# Side-chain swaps in a nanobody designed against a VapC toxin

The target is a type II toxin-antitoxin system VapC family toxin from Actinomycetota.

Target sequence: MLVIDASATTALCLAEDGFDLVSDTLVAPMLLRSEVLSALQGMQWRREIDPRLADIGVDRLLAAPVRLVRRLEVWRRARDVAQSLGWAKTYDAEYVALAQLHAVPLLTIDDRMRRRVESLIQVRTPSDLPR

Starting nanobody, numbered sequentially along the chain: QVQLVESGGGLVQAGDSLTLSCAASGRLSNNYAMGWFRQHPGKEREFVASINWFFGSTYYADSVKGRFTISRDDVKNMVYLQMNSLKPEDTAVYYCAAGVAISSDSSVESVRYWGQGTQVTVSS

Modelled complex:
Amino acid sequence: MLVIDASATTALCLAEDGFDLVSDTLVAPMLLRSEVLSALQGMQWRREIDPRLADIGVDRLLAAPVRLVRRLEVWRRARDVAQSLGWAKTYDAEYVALAQLHAVPLLTIDDRMRRRVESLIQVRTPSDLPR
Amino acid sequence: QVQLVESGGGLVQAGDSLTLSCAASGRLSNNYAMGWFRQHPGKEREFVASINWFFGSTYYADSVKGRFTISRDDVKNMVYLQMNSLKPEDTAVYYCAAGVAISSDSSVESVRYWGQGTQVTVSS
């Protein structure tokens, strides 16, 4: 089981093999959908992807094999995490909180996220995944 | 801005091998893939091969599977195309390409950055 963040989810939504590239059970906070949708829209707006690929990415997001967790405990812990790391915002802390509550690693492709949280949780990158 | 510079093209005989290189300069995003397209005389550019930058997955056109291998060097921001068992049908201008997602289903419109192209000519 892995917690997955928006960076890794967006990359998988746009990859030809999609979520077949990851065999683990994936979980995330409810926030994930909004973040990935916003990322896909931003990429299309900046012309990093064309509208057809953006539509495919949205379809894959909606069908993504990611279990979204609705637990108020995640928000309570996310605030504690943000305070301990000196963060002004709690959005990224929800992923850390969920990883702590399930005692599982976070999957991310964002190096800044990895460096900021690897003292609190185990972090996986795509290179760390079984092939 | 990202600039792509190809090298390694040339004239070879059928059955020979050739390695193309592509150097990327500038800022690539976390979601970029790199790959190769080719253009036969009088035809549109067609997909050859690509590699996803983060997951390392590789994709090939059916016409080159088993003969061509794409690889990368993350430190140098380099992409390589090893072309083995070359055929006269492989004669084309080869273009390095970069974009958020480049795969066997990608059109030329999904490519954000193109190289200038390098000629590969395979004589029988």

All structures and binding outcomes here are computed predictions, with no experimental measurements behind them.

## Step 1: Phe55Tyr + Ser57Tyr + Val100Ile

The Phe55Tyr + Ser57Tyr + Val100Ile change is predicted to hurt binding severely relative to the starting design, our first parent sequence. In the parent, Phe55 of the binder's CDR2 loop rests on a hydrophobic patch formed by target Leu12, Leu21, Ile109 and Pro126. Binder Ser57 grazes target Asp17 and Leu21, while Val100 in CDR3 lies against target Glu48 and Ile49.

With all three side chains enlarged, the binder cannot be placed reliably on the target. This step alone cannot tell us which swap is responsible, and none is kept.

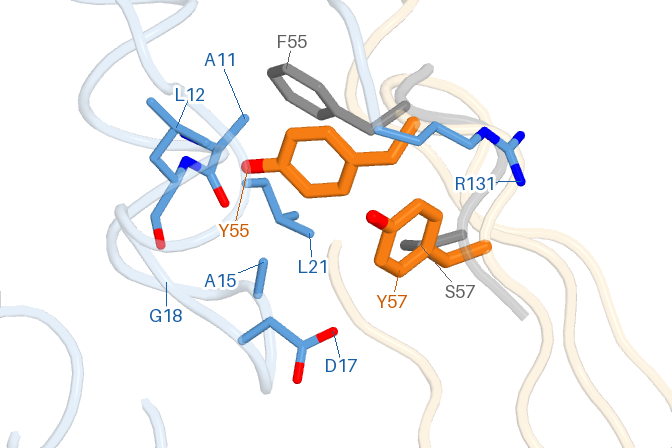
Phe55Tyr and Ser57Tyr, with old side chains in gray, new ones in orange and target residues, including Leu12, Asp17 and Leu21, in blue. Throughout, dashed lines are the polar contacts of just the one model drawn; the text counts only contacts that most of the models share.

## Step 2: Thr58Lys

Our calculations indicate that Thr58Lys is neutral toward complex formation. Neither threonine nor lysine makes a lasting target contact at this CDR2 position, which probably explains the tolerance. Elsewhere, binder Val100 reaches target Met43, and binder Asp105 is no longer close to the like charge of target Glu16, without evident benefit. The parent sequence stays.

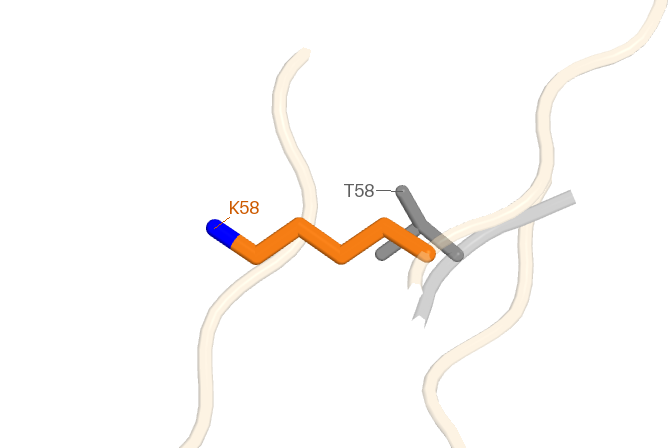
Thr58Lys, with no target residue near enough to be drawn.

## Step 3: Ser103Asp

With Ser103Asp in place, the binder is expected to bind far worse. Ser103 in CDR3 lies against target Glu16 and hydrogen-bonds to it, whereas the variant has no dependable pose. Serine's hydroxyl can donate a hydrogen bond to a carboxylate. Aspartate ordinarily cannot, and it brings its own negative charge, so repulsion is a likely cause. The swap is dropped.

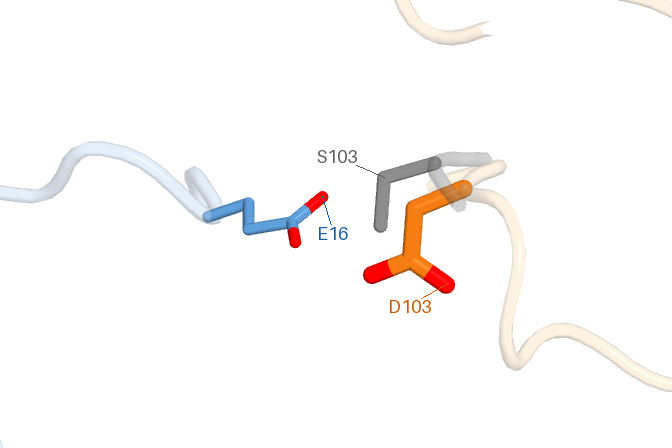
Ser103Asp beside target Glu16.

## Step 4: Phe55Ala

Compared with the parent sequence, the Phe55Ala variant is judged worse in predicted binding. The binder gives up the ring that touches target Leu12, Leu21, Ile109 and Pro126, and its placement becomes uncertain. Alanine's methyl group is presumably too small to cover this nonpolar surface and shield it from water. Phe55 stays.

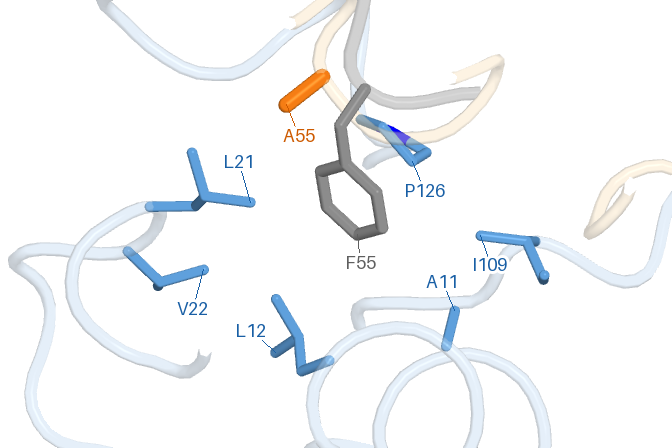
Phe55Ala among target residues including Leu12, Leu21, Ile109 and Pro126.

## Step 5: Asn31Ile + Gly99Met + Arg112Ser

Predicted affinity for Asn31Ile + Gly99Met + Arg112Ser goes down. In the parent, Asn31 in CDR1 touches target Met43, Arg112 in CDR3 lies against target Glu48, and Gly99, also in CDR3, has no regular partner. The variant's pose is too uncertain to interpret. Removing a positive charge near a glutamate could be costly, as could forcing a side chain into a glycine's place, but the effects cannot be separated. All three swaps are discarded.

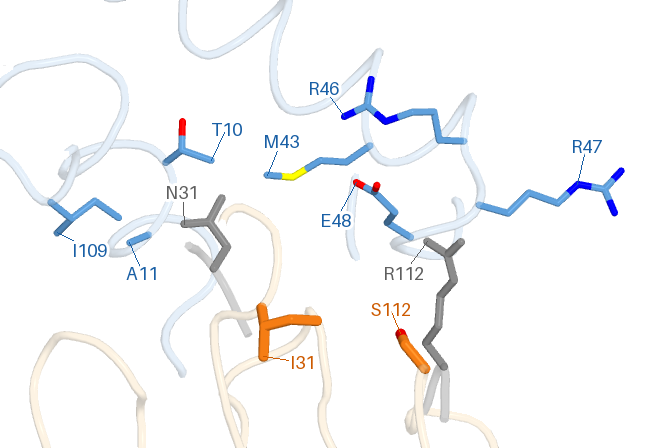
Asn31Ile and Arg112Ser, with target residues including Met43, Arg47 and Glu48.

## Step 6: Tyr32Trp + Thr58Lys + Ser110Asn

The Tyr32Trp + Thr58Lys + Ser110Asn change helps predicted binding. Tyr32 in CDR1 has no consistent contact, but the larger tryptophan reaches target Thr10, Ala11, Met43 and Ile109, a mostly nonpolar surface suited to a broad ring. In CDR3, Ser110 already hydrogen-bonds to target Asp50. Asparagine keeps that interaction, bonds to the same residue's backbone and packs against it. Binder Lys58 remains out of contact.

Other CDR3 contacts adjust. Binder Asp105 gains a backbone hydrogen bond with target Arg52, and binder Ser107 bonds to target Asp50. Less favorably, binder Glu109 approaches that same acid, and binder Ser103 loses its bond to target Glu16.

Since Thr58Lys alone is neutral, the gain probably comes from position 32, position 110 or both. All three swaps enter the new parent sequence.

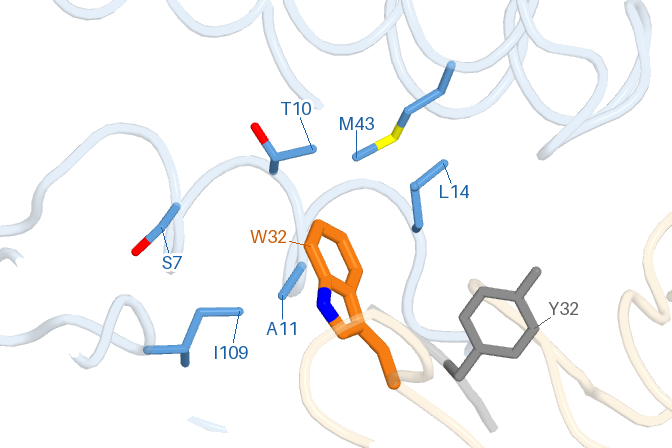
Tyr32Trp, with target residues including Thr10, Ala11, Met43 and Ile109.

## Step 7: Phe54Arg + Ser104Thr + Arg112Lys

Our calculations indicate that Phe54Arg + Ser104Thr + Arg112Lys disfavors complex formation. In CDR2, position 54 trades packing against target Ile109 and Pro126 for a salt bridge with target Asp111. In CDR3, Thr104 only brushes target Glu16, to which serine hydrogen-bonds, and Lys112 loses arginine's packing and salt bridge with target Glu48.

Binder Trp32 also leaves target Thr10, Ala11 and Met43. The new salt bridge and other gains, such as a restored bond from binder Ser103 to target Glu16, apparently fail to cover these losses. No single swap can be blamed, and the parent is unchanged.

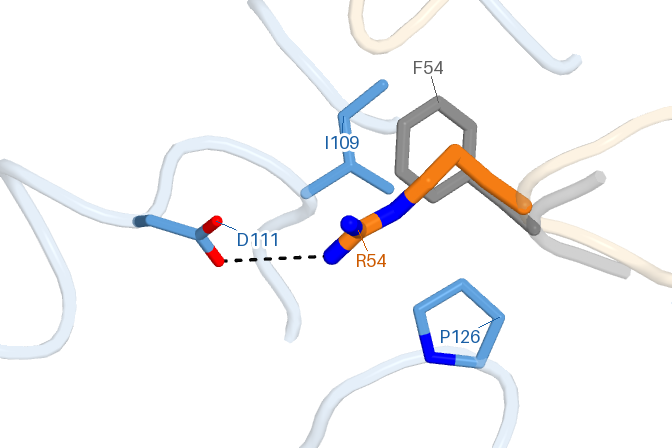
Phe54Arg, with target Ile109, Asp111 and Pro126.

## Step 8: Asn110Tyr

With Asn110Tyr in place, the binder is expected to bind about as well as its parent. Asparagine's hydrogen bonds to target Asp50 give way to tyrosine packing against target Arg47, Ile49 and Asp50. Binder Ser104 loses its backbone bond to target Glu16 and binder Arg112 its packing with target Glu48, while binder Glu109 no longer crowds the like charge of target Asp50. Gains and losses seem to cancel, and Asn110 is retained.

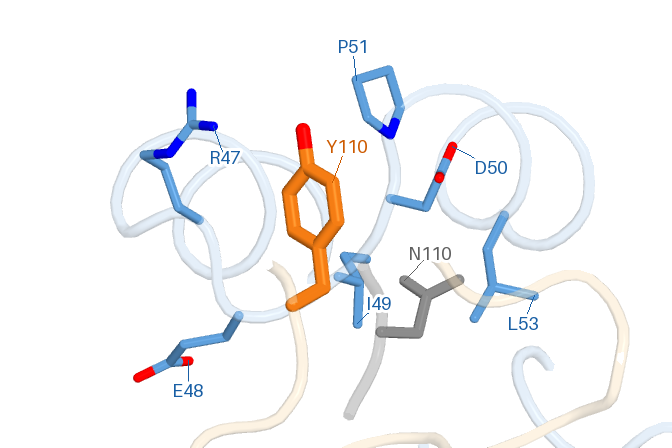
Asn110Tyr beside target residues including Arg47, Ile49 and Asp50.

## Step 9: Tyr59Val

Set against the parent sequence, Tyr59Val is judged equivalent in modelled binding. Tyr59 in CDR2 lies across target Glu16 and Asp17 and hydrogen-bonds to the latter's side chain and backbone. Valine keeps only the Glu16 contact, and binder Ser107 loses its bond to target Asp50. These hydrogen bonds may be worth little overall, as often happens when water can replace a partner. Tyr59 stays.

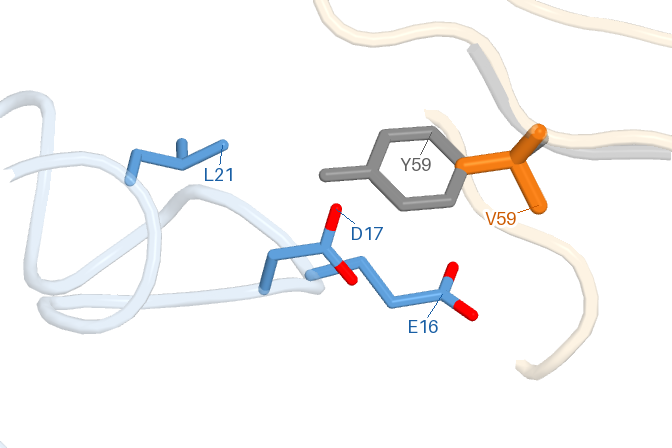
Tyr59Val, with target Glu16, Asp17 and Leu21.

## Step 10: Asn52Asp + Phe55Met + Asp105Ser

Predicted affinity for Asn52Asp + Phe55Met + Asp105Ser falls. In CDR2, position 52 loses its faint contact with target Ala15. Binder Met55 still meets target Leu21 and Pro126 but exchanges Ala11 and Leu12 for Leu129. In CDR3, position 105 loses its backbone bond with target Arg52 and merely skims target Glu16.

The binder shifts as a whole, bringing its Phe54 onto target Ala8 and Ala11 and taking its Trp32 off target Thr10, Ala11 and Met43. This rearrangement may account for the decline, although we cannot assign it to one swap. None is carried forward.

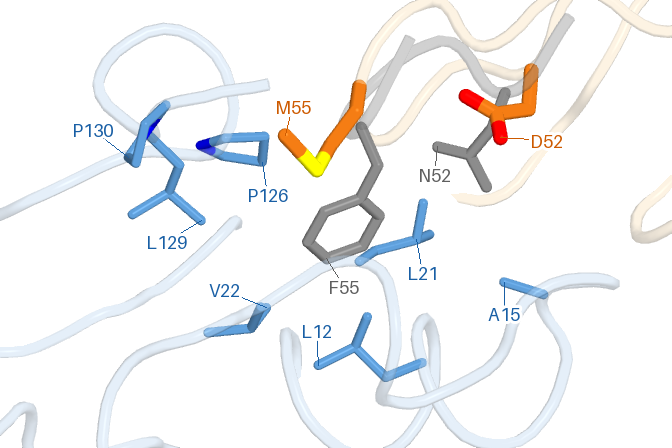
Phe55Met and Asn52Asp, with target residues including Leu12, Ala15, Leu21 and Pro126.

## Step 11: Phe55Tyr

The Phe55Tyr change is predicted to hurt binding badly. The parent's phenylalanine nestles among target Ala11, Leu12, Leu21 and Pro126, and with tyrosine no convincing pose emerges. The only addition is a hydroxyl, which probably lacks either room or a hydrogen-bond partner among these nonpolar side chains. This swap could be enough to explain step 1, though the parent there differs. It is rejected.

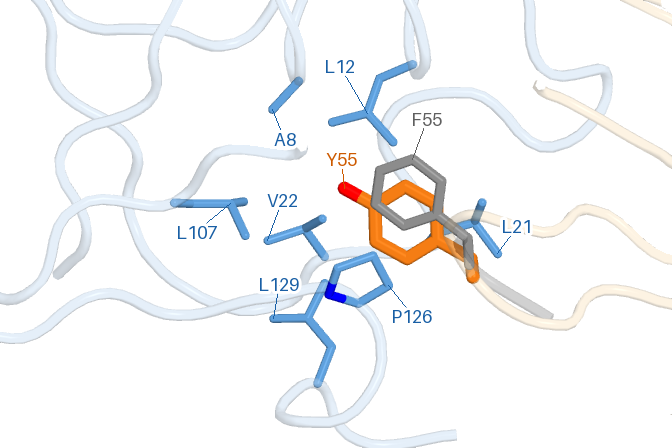
Phe55Tyr among target residues including Leu12, Leu21, Val22 and Pro126.

## Step 12: Ser57Tyr

Our calculations indicate that Ser57Tyr disfavors complex formation. Serine at this CDR2 position touches target Leu21, and tyrosine adds packing and a hydrogen bond with target Asp17. However, binder Trp32 again loses target Thr10, Ala11 and Met43, with binder Asn31 picking up Met43. The bulky ring may alter how the binder sits, so that a richer local contact costs more valuable packing elsewhere. Ser57 stays.

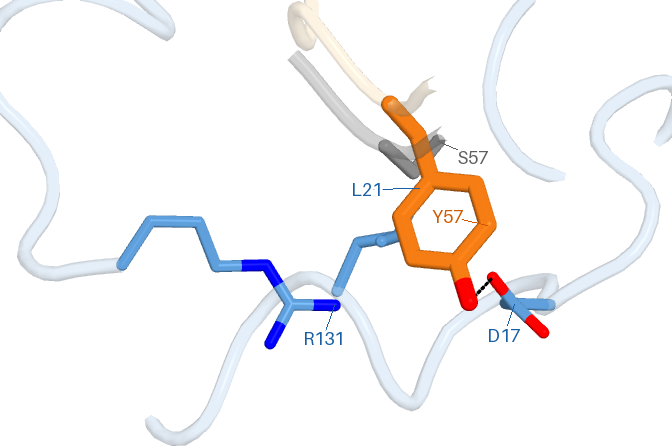
Ser57Tyr, with target Asp17, Leu21 and Arg131.

## Step 13: Phe54Trp

With Phe54Trp in place, predicted binding is about the same. Both aromatic side chains rest on target Ile109 and Pro126, so this part of CDR2 seems to have room for a larger ring without finding anything new to grip. The parent keeps Phe54.

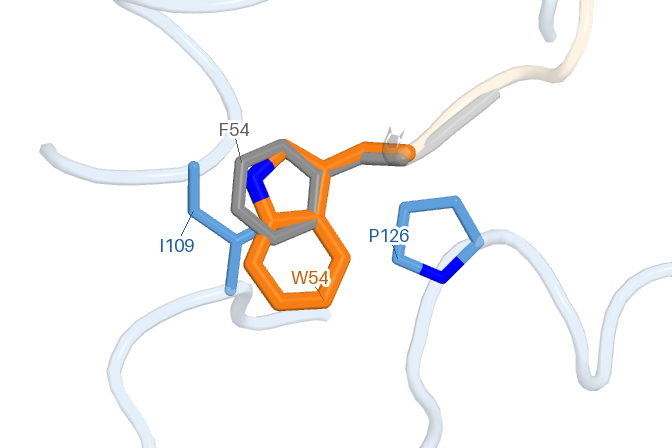
Phe54Trp beside target Ile109 and Pro126.

## Step 14: Asn52Tyr

Compared with the parent sequence, the Asn52Tyr variant is judged better in computed binding. Asparagine in CDR2 hardly reaches target Ala15, whereas tyrosine packs against it, with no contact changes seen elsewhere. A small alanine side chain leaves space above the target surface, and the ring plausibly fills it without disturbing its neighbors. Asn52Tyr joins the parent sequence.

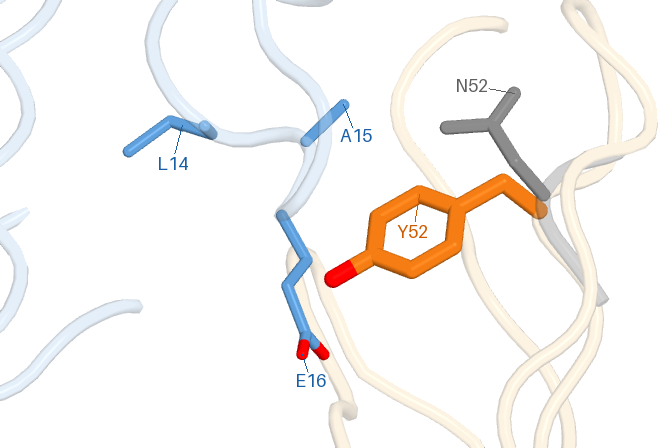
Asn52Tyr, with target Leu14, Ala15 and Glu16.

## Step 15: Tyr59Asn

Predicted affinity for Tyr59Asn stays about the same. Like valine earlier, asparagine keeps contact with target Glu16 and loses the packing and hydrogen bonds with target Asp17. Binder Ser57 now bonds to that aspartate, and binder Phe55 adds target Ile109 and Leu129, which may compensate. Tolerance of both a nonpolar and a polar replacement suggests that position 59 is permissive. The swap is not adopted.

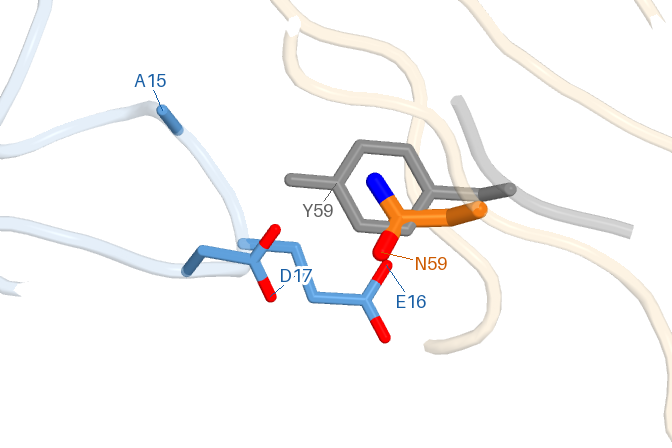
Tyr59Asn, with target Ala15, Glu16 and Asp17.

## Step 16: Phe55Arg

The Phe55Arg change sharply weakens predicted binding. The ring that contacts target Ala11, Leu12, Leu21 and Pro126 is gone, and the binder has no well-defined placement. Burying arginine would strip water from its charged group, a cost this hydrophobic patch is unlikely to repay. Phe55 remains.

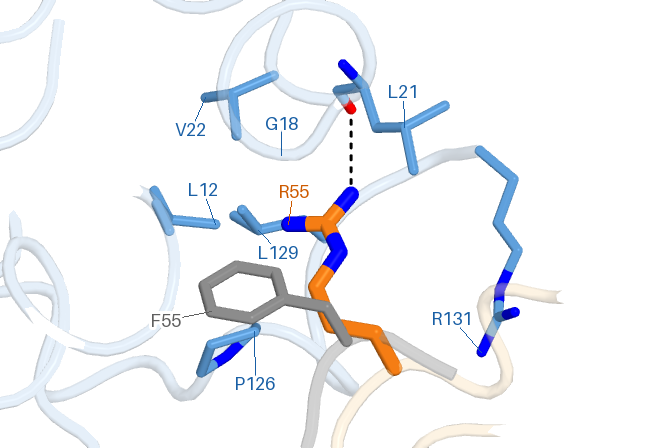
Phe55Arg among target residues including Leu12, Leu21, Pro126 and Arg131.

## Step 17: Val100Pro

Our calculations indicate that Val100Pro strongly disfavors complex formation. Both side chains touch target Met43, Glu48 and Ile49, so the local contacts do not explain the result. Further along CDR3, Asn110 loses packing and a hydrogen bond with target Asp50, and Arg112 stops packing against target Glu48. Proline restricts backbone angles and lacks an amide hydrogen, so it may distort the loop. Val100 is kept.

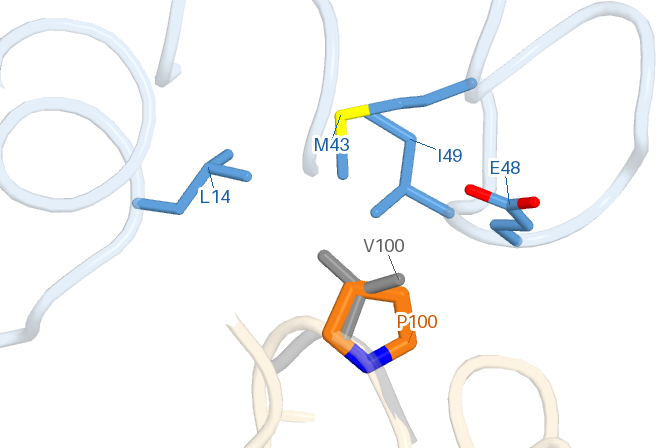
Val100Pro, with target Leu14, Met43, Glu48 and Ile49.

## Step 18: Ser106Gly

With Ser106Gly in place, the binder is expected to bind far better. Neither residue at this CDR3 position holds a contact with the target, so the effect appears indirect. New packing forms between binder Asn31 and target Ala11, binder Tyr52 and target Glu16, and binder Asn110 and target Leu53. Binder Asp105 also ceases to sit near the like charge of target Glu16.

Glycine permits backbone angles that are difficult for other residues and may let the loop settle more comfortably, although contacts alone cannot establish this. The swap is kept.

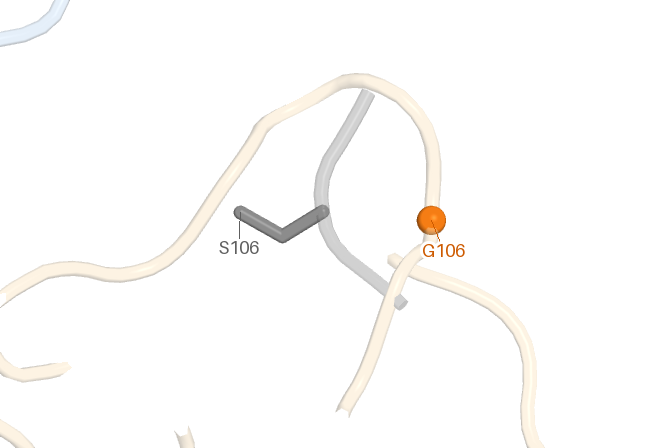
Ser106Gly, with the old binder laid onto the new pose and no target residue near enough to be drawn.

## The resulting design

The best design carries Tyr32Trp + Asn52Tyr + Thr58Lys + Ser106Gly + Ser110Asn. Its predicted binding is far better than that of the starting nanobody, and its interface is modelled with confidence.

Final sequence: QVQLVESGGGLVQAGDSLTLSCAASGRLSNNWAMGWFRQHPGKEREFVASIYWFFGSKYYADSVKGRFTISRDDVKNMVYLQMNSLKPEDTAVYYCAAGVAISSDGSVENVRYWGQGTQVTVSS

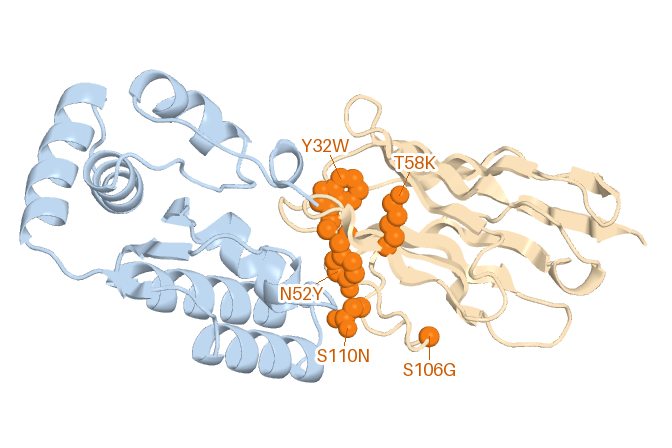
The whole final complex, with the target in pale blue, the binder in pale orange and side chains that differ from the start as orange spheres.

## What this target wants from a binder

The predictions most clearly favor phenylalanine at binder position 55, against target Ala11, Leu12, Leu21, Val22 and Pro126. Around it in CDR2, they favor tyrosine at 52 over target Ala15 and Glu16, either phenylalanine or tryptophan at 54 near target Ile109, and a small serine at 57. Tryptophan at binder position 32 has weaker support: it arrives with other swaps, and although several poorer variants lose its packing, it is not among the final model's steady contacts.

Along the target's acidic loops, the favored CDR3 has serines at 103 and 104 near target Glu16, valine at 100 against target Glu48 and Ile49, and arginine at 112 beside target Glu48, though Ser104 and Arg112 are never swapped alone. Position 110 can meet target Asp50 through either asparagine's hydrogen bonds or tyrosine's packing. Glycine at 106 is strongly favored, probably for loop shape, while positions 58 and 59 in CDR2 tolerate the replacements tried.

The predictions argue against a small, hydroxyl-bearing or charged replacement at binder position 55, a bulky ring at 57, an acid at 103 and proline at 100. Overall, they favor added packing that leaves the rest of the interface in place.